# Substitutions in a minibinder against a ribonuclease P protein

The target was the ribonuclease P protein component from a Burkholderiales bacterium.

Target sequence: MTAGAMSSRKAVLKKAADFQRVMSQGRRKQGRWLVLSATGGTSEGARLGLVVAKRLAKRAVDRNTIKRILRESFRRVATDLAAVDVVMRLRQPWPEEARADLAVEARRLLGEIK

Starting binder: SEEEEALLAFLIFILELIKTGKIDPEKFGVNVKDISELIGKKNPKSSSFFNKLLKKYSEKKLIKLFKKIIKAAESEEPIDDLEDIVEEFI

Here is the predicted structure of the unmutated complex.
């Protein structure tokens, strides 16, 4: 079974322990909007966890929009990644008009962990 | 910052203990000594980090921190809440 044959559900970090491991042991890459942490994962392909603090995006609809952009950016490059666990964390408020800029940054940081 | 990320990773570890039932929040949310002992049994590196917190912050502030973690464990997006707690604490 490959990551490409499974739904995006299997490519998601859900457990707190997985977040803790990636945040404490992972290598950091930092951009304008995001901090990315990554470390070795399972043999089942790359997985993504997201942290969007409520102080940086107060409305739930805004947090969901940011998470959707980041998940899509991850999906587009996931098959090119080794089996790593990745956490992306928003580091500053993000203006809506910078939607494309956020996606470009996410893919750039993901490329730096290859 | 590195300090913020280290604290977040620690709070996520505590959240996992609460969620897996390895900490009873009703028993341990008010006594830092009990929390330190339990952390040491589960993860010595996290125990060392907690001892650094004990040296830097008052017991009262740390108990308040744990009460916020316990409340965050009840939320829909607990890790997002932990990030806010880190920012407020530091």
């Amino acid at each position: 079974m490959t990551a490409g044959a499974m739904s995006s559900r299997k490519a998601v970090l859900k457990k707190a322990a997985d977040f803790q491991r990636v945040m404490s042991q992972g290598r950091r890459k930092q951009g304008r909007w995001l901090v990315l942490s990554a470390t070795g994962g399972t043999s089942e392909g790359a997985r993504l966890g997201l942290v969007v603090a409520k102080r940086l995006a107060k409305r739930a609809v805004d947090r969901n929009t940011i998470k959707r952009i980041l998940r899509e950016s991850f999906r587009r490059v996931a098959t090119d990644l080794a089996a790593v666990d990745v956490v992306m964390r928003l580091r500053q408020p993000w203006p809506e008009e910078a939607r494309a800029d956020l996606a470009v940054e996410a893919r750039r940081l993901l490329g730096e962990i290859k | 910052s590195e300090e913020e990320e280290a604290l977040l990773a620690f709070l996520i570890f505590i959240l996992e203990l609460i969620k897996t039932g390895k900490i009873d929040p009703e028993k341990f949310g008010v006594n830092v000594k009990d929390i330190s002992e339990l952390i040491g049994k589960k993860n010595p590196k996290s125990s060392s980090f907690f001892n650094k917190l004990l040296k830097k912050y008052s017991e009262k502030k740390l108990i308040k921190l744990f009460k916020k973690i316990i409340k965050a464990a009840e939320s829909e997006e607990p890790i997002d809440d932990l990030e806010d707690i880190v920012e407020e604490f530091i």

All structures and effects described here are predictions from a structural model, plausible but not verified by measurement.

## The middle of binder helix 5

The first substitution was D80V. In helix 5 of the binder, Asp80 lay against target Val52, hydrogen-bonded to its backbone and formed a salt bridge with target Lys67. The model suggested that D80V might render the binder less potent than the starting design. The mutant could not be placed reliably on the target, probably because a valine side chain can make neither polar interaction.

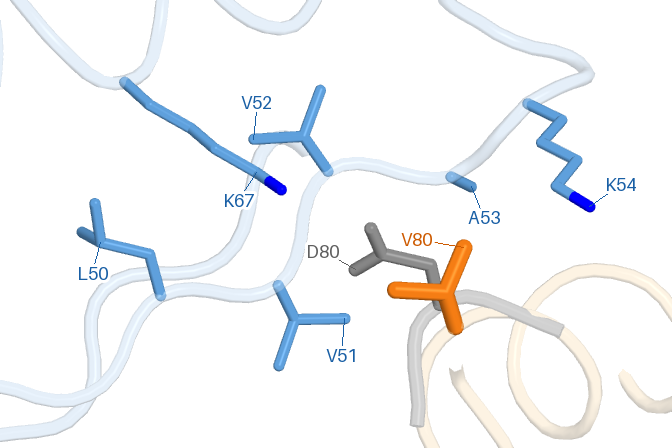
D80V near target Val52 and Lys67, with the old side chain in gray, the new one in orange and target residues in blue. These views use one predicted model apiece and draw its polar contacts as dashes; the description keeps to bonds found in a majority of the models.

E83R reversed a charge one helical turn along. Binder Glu83 had touched target Val51, Ala53 and Arg89 and formed salt bridges with Arg55 and Arg89. What this mutant did to predicted binding, relative to the starting design, was reduce it. No dependable complex emerged, as might be expected when a positive side chain faces arginines.

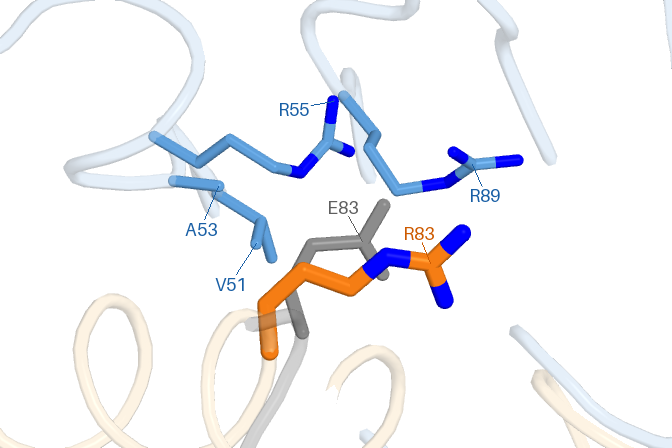
E83R with target Val51, Ala53, Arg55 and Arg89.

I79V shortened binder Ile79, which rested on target Phe19 and Val51. Carrying it, the binder was predicted to be weaker than the starting design. Its position on the target became uncertain, suggesting that this hydrophobic patch needed more bulk than valine supplied.

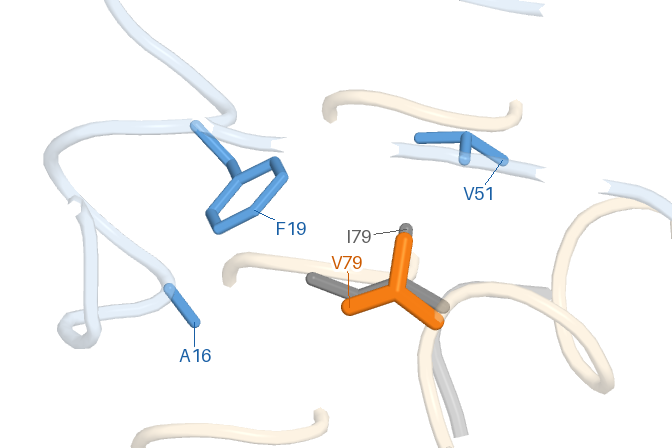
I79V with target Ala16, Phe19 and Val51.

## Contacts with target Gln20 and Lys67

The next mutant combined F13Y, E16A and N43R. In binder helix 1, Phe13 had contacted target Gln20 and Glu16 had contacted target Ala16, while the binder's loop residue Asn43 only grazed Gln20. The model indicated that together they might render the binder less potent than the starting design. It found no convincing binding arrangement, and the loss could not be assigned to any one substitution.

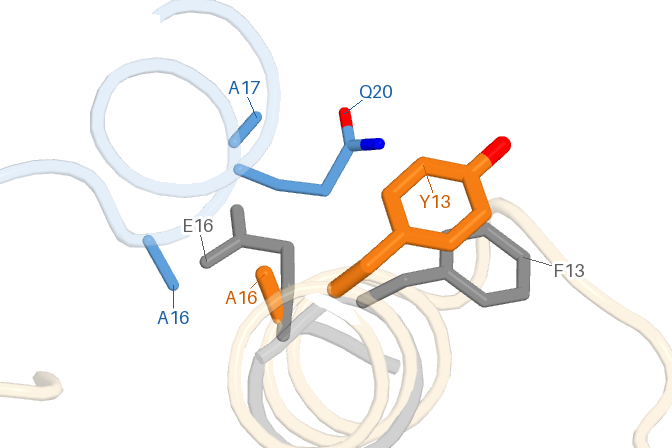
F13Y and E16A with target Ala16, Ala17 and Gln20.

N43L changed only that loop asparagine at the edge of target Gln20. Its predicted effect, again relative to the starting design, was to reduce binding. The mutant had no well-defined placement, a result that so marginal a contact did not explain.

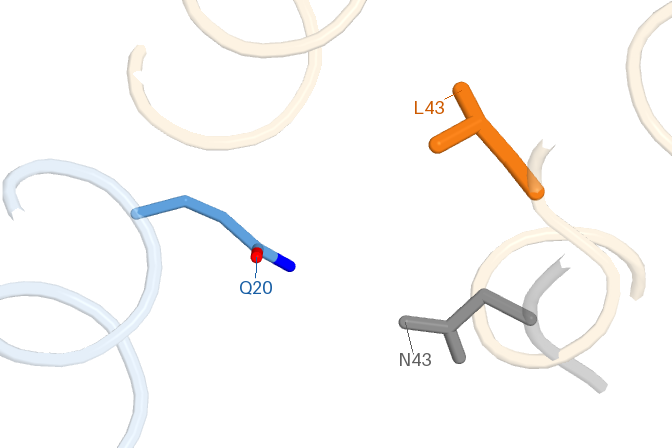
N43L beside target Gln20.

D80Y put an aromatic ring in place of the binder aspartate that engaged target Val52 and Lys67. Carrying it, the binder was expected to be weaker than the starting design, which remained the best design so far. Its docking was unreliable. Both valine and tyrosine removed the negative charge, so the site probably depended on a compact carboxylate.

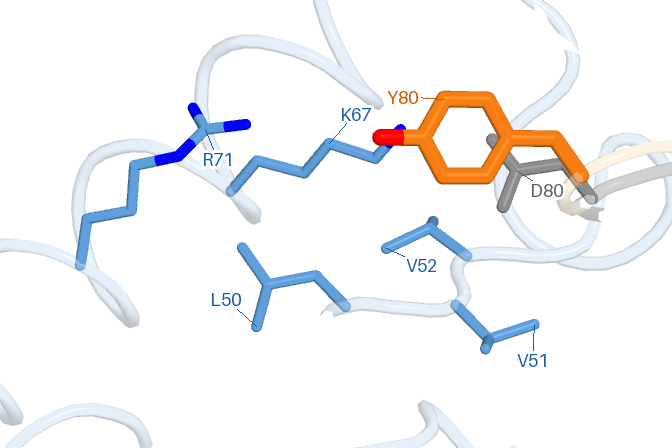
D80Y laid onto the earlier design's pose, with target Val52, Lys67 and Arg71.

## Binder helix 1 along the target helix

A9I enlarged binder Ala9, which sat against target Met23 and Ser24. The model suggested that this might render the binder far more potent than the starting design, and the mutant became the best design so far. Ile9 touched the same residues, and binder Ile12 now reached Met23 too. Some contacts elsewhere lapsed, including the salt bridge from binder Asp84 to target Arg55. The larger hydrophobic side chain probably filled space beside the methionine that alanine had left open.

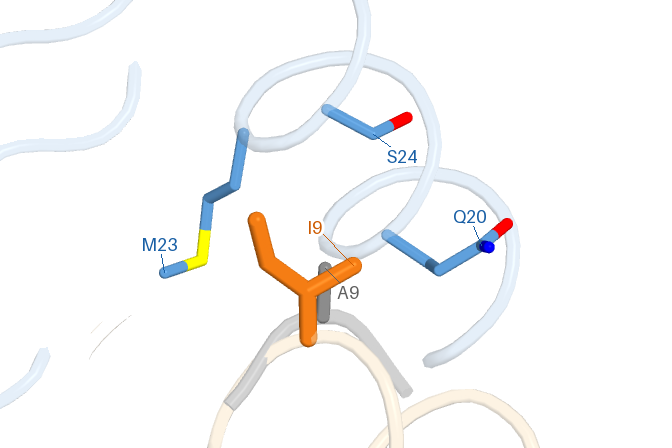
A9I with target Gln20, Met23 and Ser24.

E16A was then tested alone. In the Ile9 design, binder Glu16 lay against target Ala17 and hydrogen-bonded to its backbone. What this mutant did to computed binding, relative to the best design so far, was reduce it sharply. The model no longer settled on a complex. Alanine cannot make that side-chain hydrogen bond, which may have helped hold helix 1 in position.

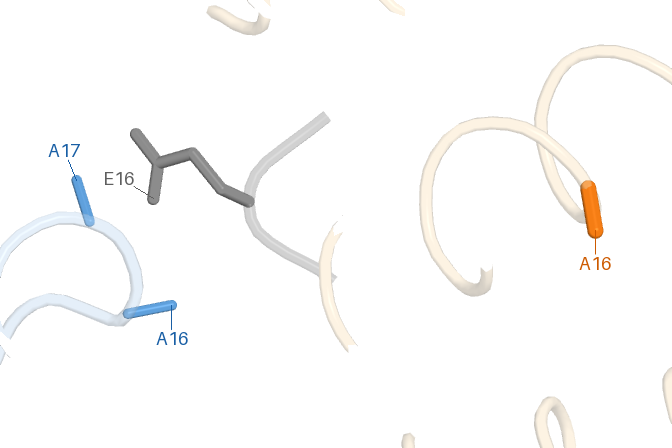
E16A laid onto the earlier design's pose, with target Ala16 and Ala17.

## Around target Arg55, Val51 and Phe19

E87L replaced binder Glu87 in helix 5, which had leaned on target Arg55 and formed a salt bridge with it. Carrying this substitution, the binder was predicted to be stronger than the best design so far, so Leu87 was kept alongside Ile9. The leucine contacted target Arg55 and Leu56, while binder Glu88 took up a salt bridge with Arg55. Although a few contacts elsewhere were lost, the mutant seemingly gained hydrophobic packing without leaving the arginine unpaired.

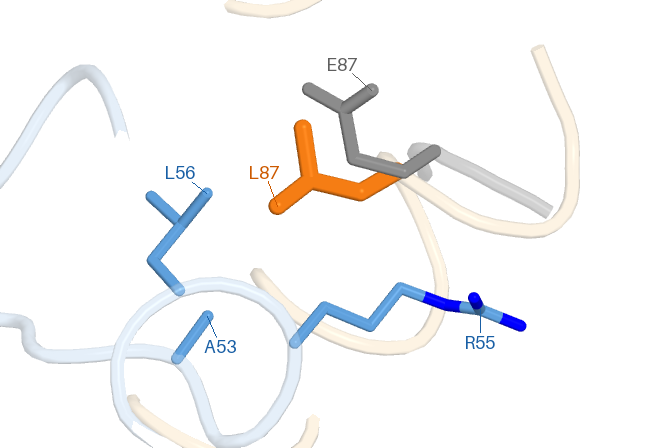
E87L with target Ala53, Arg55 and Leu56.

L8F altered binder Leu8, a helix 1 residue touching target Met23. The model indicated that it might render the binder less potent than the best design so far. Yet Phe8 kept Met23 and also reached target Val51 and Arg89. The contacts did not account for the decline, though the rigid ring may have fitted awkwardly.

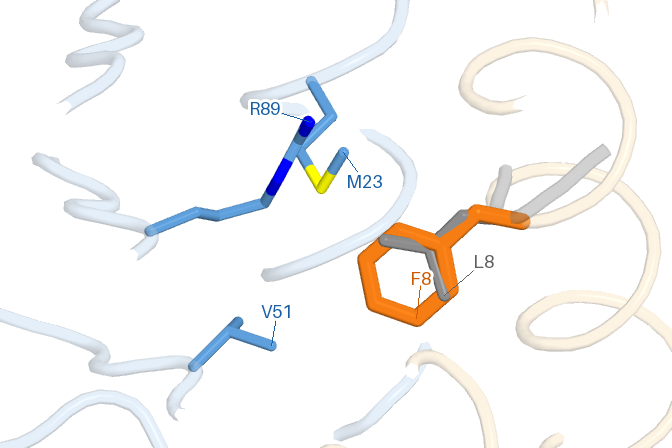
L8F with target Met23, Val51 and Arg89.

I79F introduced a ring where binder Ile79 met target Phe19 and Val51. What this mutant did to predicted binding, relative to the best design so far, was essentially nothing, and it was set aside. Phe79 retained Phe19 and exchanged Val51 for target Lys14 and Ala16. Unlike the smaller valine, it apparently offered enough hydrophobic surface to match isoleucine.

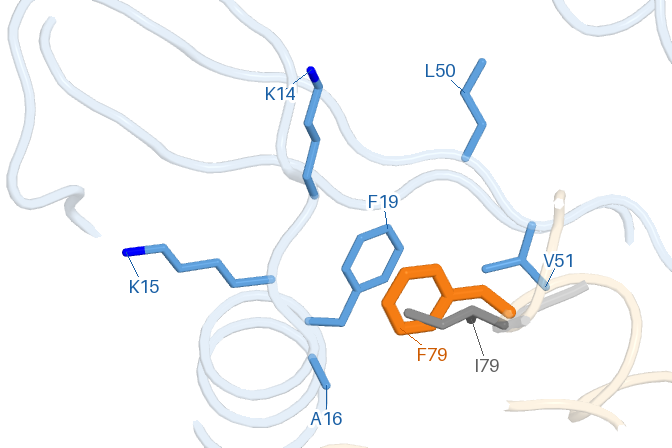
I79F with target Lys14, Ala16, Phe19 and Val51.

## Target Met23 and the basic residues

Another mutant combined I9T, E77M and D81Y. Binder Ile9 had covered target Met23 and Ser24, while the binder's loop residue Glu77 paired with target Lys67 and its helix 5 residue Asp81 with target Lys54. Carrying all three, the binder was expected to be much weaker than the best design so far. No trustworthy placement remained. Reduced hydrophobic packing and the removal of salt bridges could each have contributed.

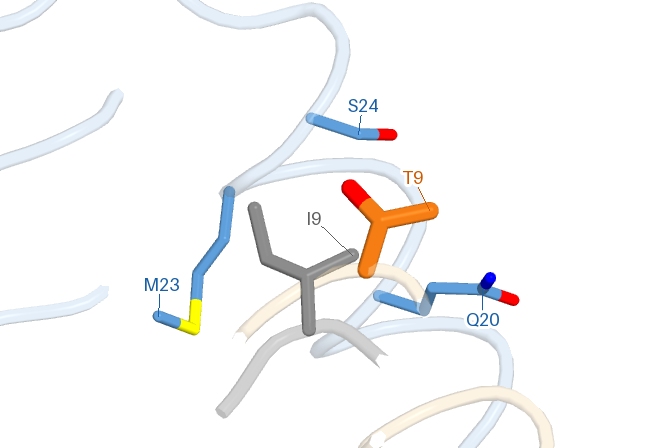
I9T laid onto the earlier design's pose, with target Gln20, Met23 and Ser24.

I9A returned the binder residue facing target Met23 and Ser24 to alanine. The model suggested that this might render the binder far less potent than the best design so far. Ala9 lost both contacts and merely brushed target Gln20. This mirrored A9I and supported the inference that hydrophobic bulk mattered here.

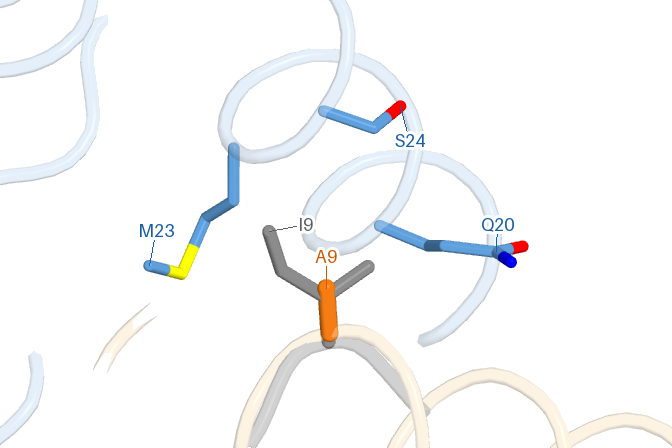
I9A with target Gln20, Met23 and Ser24.

E83D shortened binder Glu83, which at this stage touched target Val51 and Ala53 and formed a salt bridge with Arg89. Its computed effect on binding, relative to the best design so far, was essentially nil, and it was not adopted. Asp83 preserved those interactions, and binder Glu4 also paired with target Arg89. Taken with E83R, this suggested that charge mattered more than length.

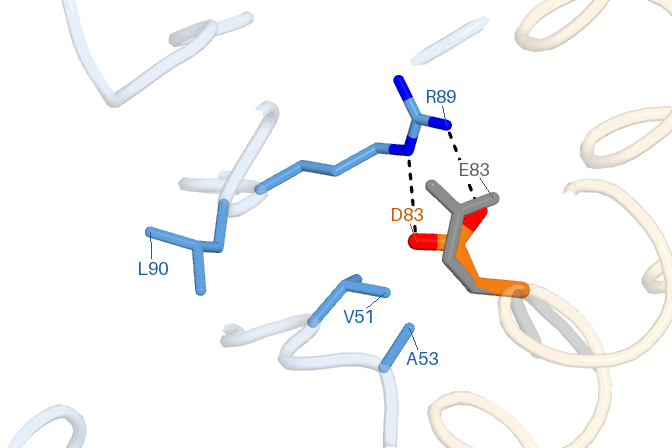
E83D with target Val51, Ala53 and Arg89.

## From target Lys14 to Gln20

E16K, E77D and I79L came together. Binder Glu16 had touched target Ala17, Glu77 had paired with target Lys67, and Ile79 had contacted target Phe19 and Val51. Carrying these substitutions, the binder was predicted to be weaker than the best design so far. In the binder, Lys16 and Asp77 kept the corresponding contacts, but Leu79 lost target Val51. That loss or the added positive charge near a basic target might have been responsible, but neither was isolated.

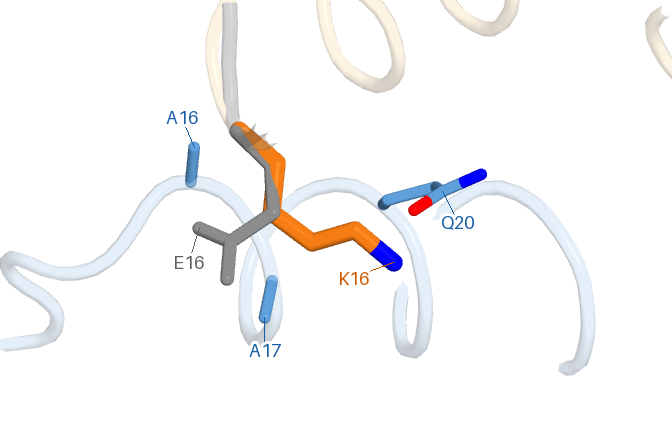
E16K with target Ala16, Ala17 and Gln20.

The following mutant joined S46E with I79F and E83D. Ser46, in binder helix 3, had no consistent target contact. Binder Ile79 still met target Phe19 and Val51, and binder Glu83 met target Val51, Ala53 and Arg89. The model indicated that the combination might render the binder more potent than the best design so far, and all three were carried forward.

Binder Glu46 hydrogen-bonded to target Gln20, Phe79 and Asp83 made the contacts seen in their single mutants, and binder Asp84 regained its salt bridge with target Arg55. Since I79F and E83D had each been neutral, the new hydrogen bond was a plausible contributor. However, S46E was never tested alone, and the substitutions may have acted jointly.

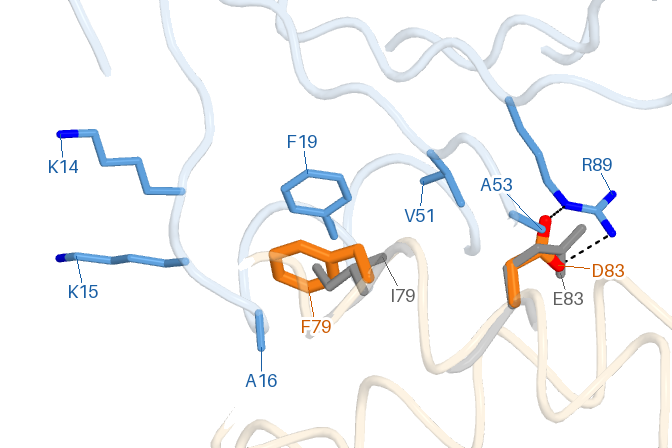
I79F and E83D with target Lys14, Ala16, Phe19, Val51, Ala53 and Arg89.

## Target Arg28 and positions outside the contact surface

E5R, A6R and V32P formed the next mutant. Binder Glu5 had rested against target Arg28 in a salt bridge, whereas binder Ala6 (helix 1) and Val32 (helix 2) had no lasting target contacts. What this mutant did to predicted binding, relative to the best design so far, was reduce it greatly. The complex could not be modelled with confidence. The arginines may have been repelled by the target, or proline may have disrupted helix 2.

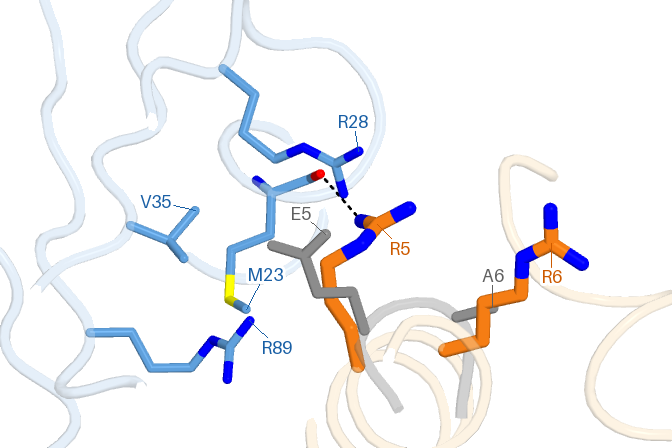
E5R and A6R with target Met23, Arg28, Val35 and Arg89.

V86A trimmed binder Val86, a helix 5 residue that did not regularly touch the target. Carrying it, the binder was expected to be no different from the best design so far, and it was not kept. Ala86 also stayed clear of the target. Elsewhere, binder Glu5 gained a salt bridge with target Arg89 and binder Glu16 lost its hydrogen bond, changes that may have offset each other.

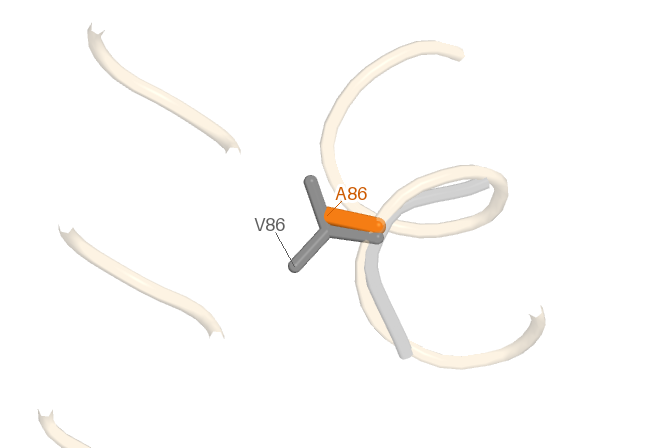
V86A, with no target residue close enough to be drawn.

F66L changed Phe66 in binder helix 4, likewise without a stable target contact. The model suggested that it might render the binder less potent than the best design so far. Leu66 also made no steady contact, but binder Glu16 lost its hydrogen bond to target Ala17, and binder Asp84 traded its salt bridge with target Arg55 for a hydrogen bond to the Lys54 backbone. The effect was presumably indirect, perhaps through altered packing within the binder.

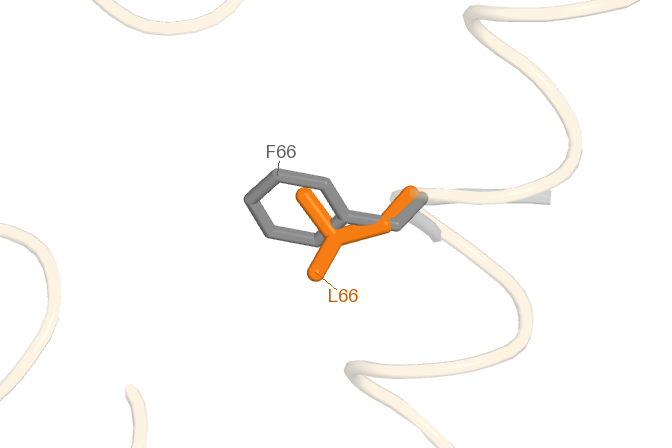
F66L, with no target residue near enough to be shown.

## The resulting interface

The best design overall carried A9I, S46E, I79F, E83D and E87L. It was predicted to bind far better than the starting design, with a confidently modelled interface.

Final binder: SEEEEALLIFLIFILELIKTGKIDPEKFGVNVKDISELIGKKNPKESSFFNKLLKKYSEKKLIKLFKKIIKAAESEEPFDDLDDIVLEFI

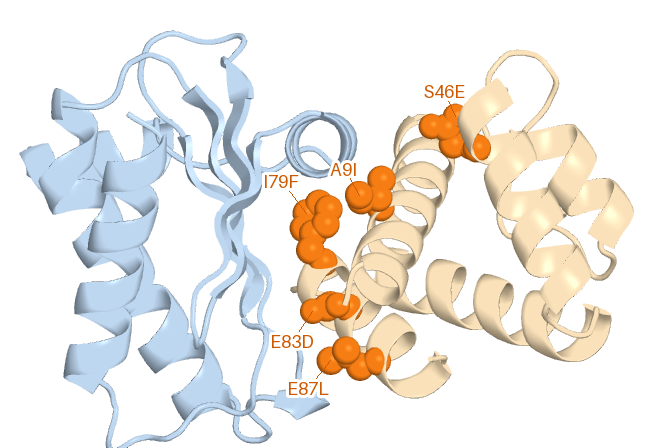
The whole final complex, with the target in pale blue, the binder in pale orange and side chains that differ from the start as orange spheres.

The predictions favored an interface carried by binder helices 1 and 5, combining hydrophobic packing with acidic partners for the target's basic residues. The clearest gain came from isoleucine at binder position 9, against target Met23 and Ser24. Leucine suited position 87, beside target Arg55 and Leu56, and was preferred to phenylalanine at position 8. Position 79 accepted isoleucine or phenylalanine against target Phe19.

Among polar residues, the model favored binder Asp80 facing target Val52 and Lys67, either acid at position 83 facing target Arg89, and Glu16 at the backbone of target Ala17. Binder Glu46 beside target Gln20, and the acids at binder positions 5, 77, 81 and 84, belonged to the best design but were not tested individually.

The predictions argued against shrinking binder positions 9, 16 or 79, removing the charge at 80, or placing a positive charge opposite the target's arginines. They also favored keeping binder Asn43 and Phe66, even though these made little or no contact with the target.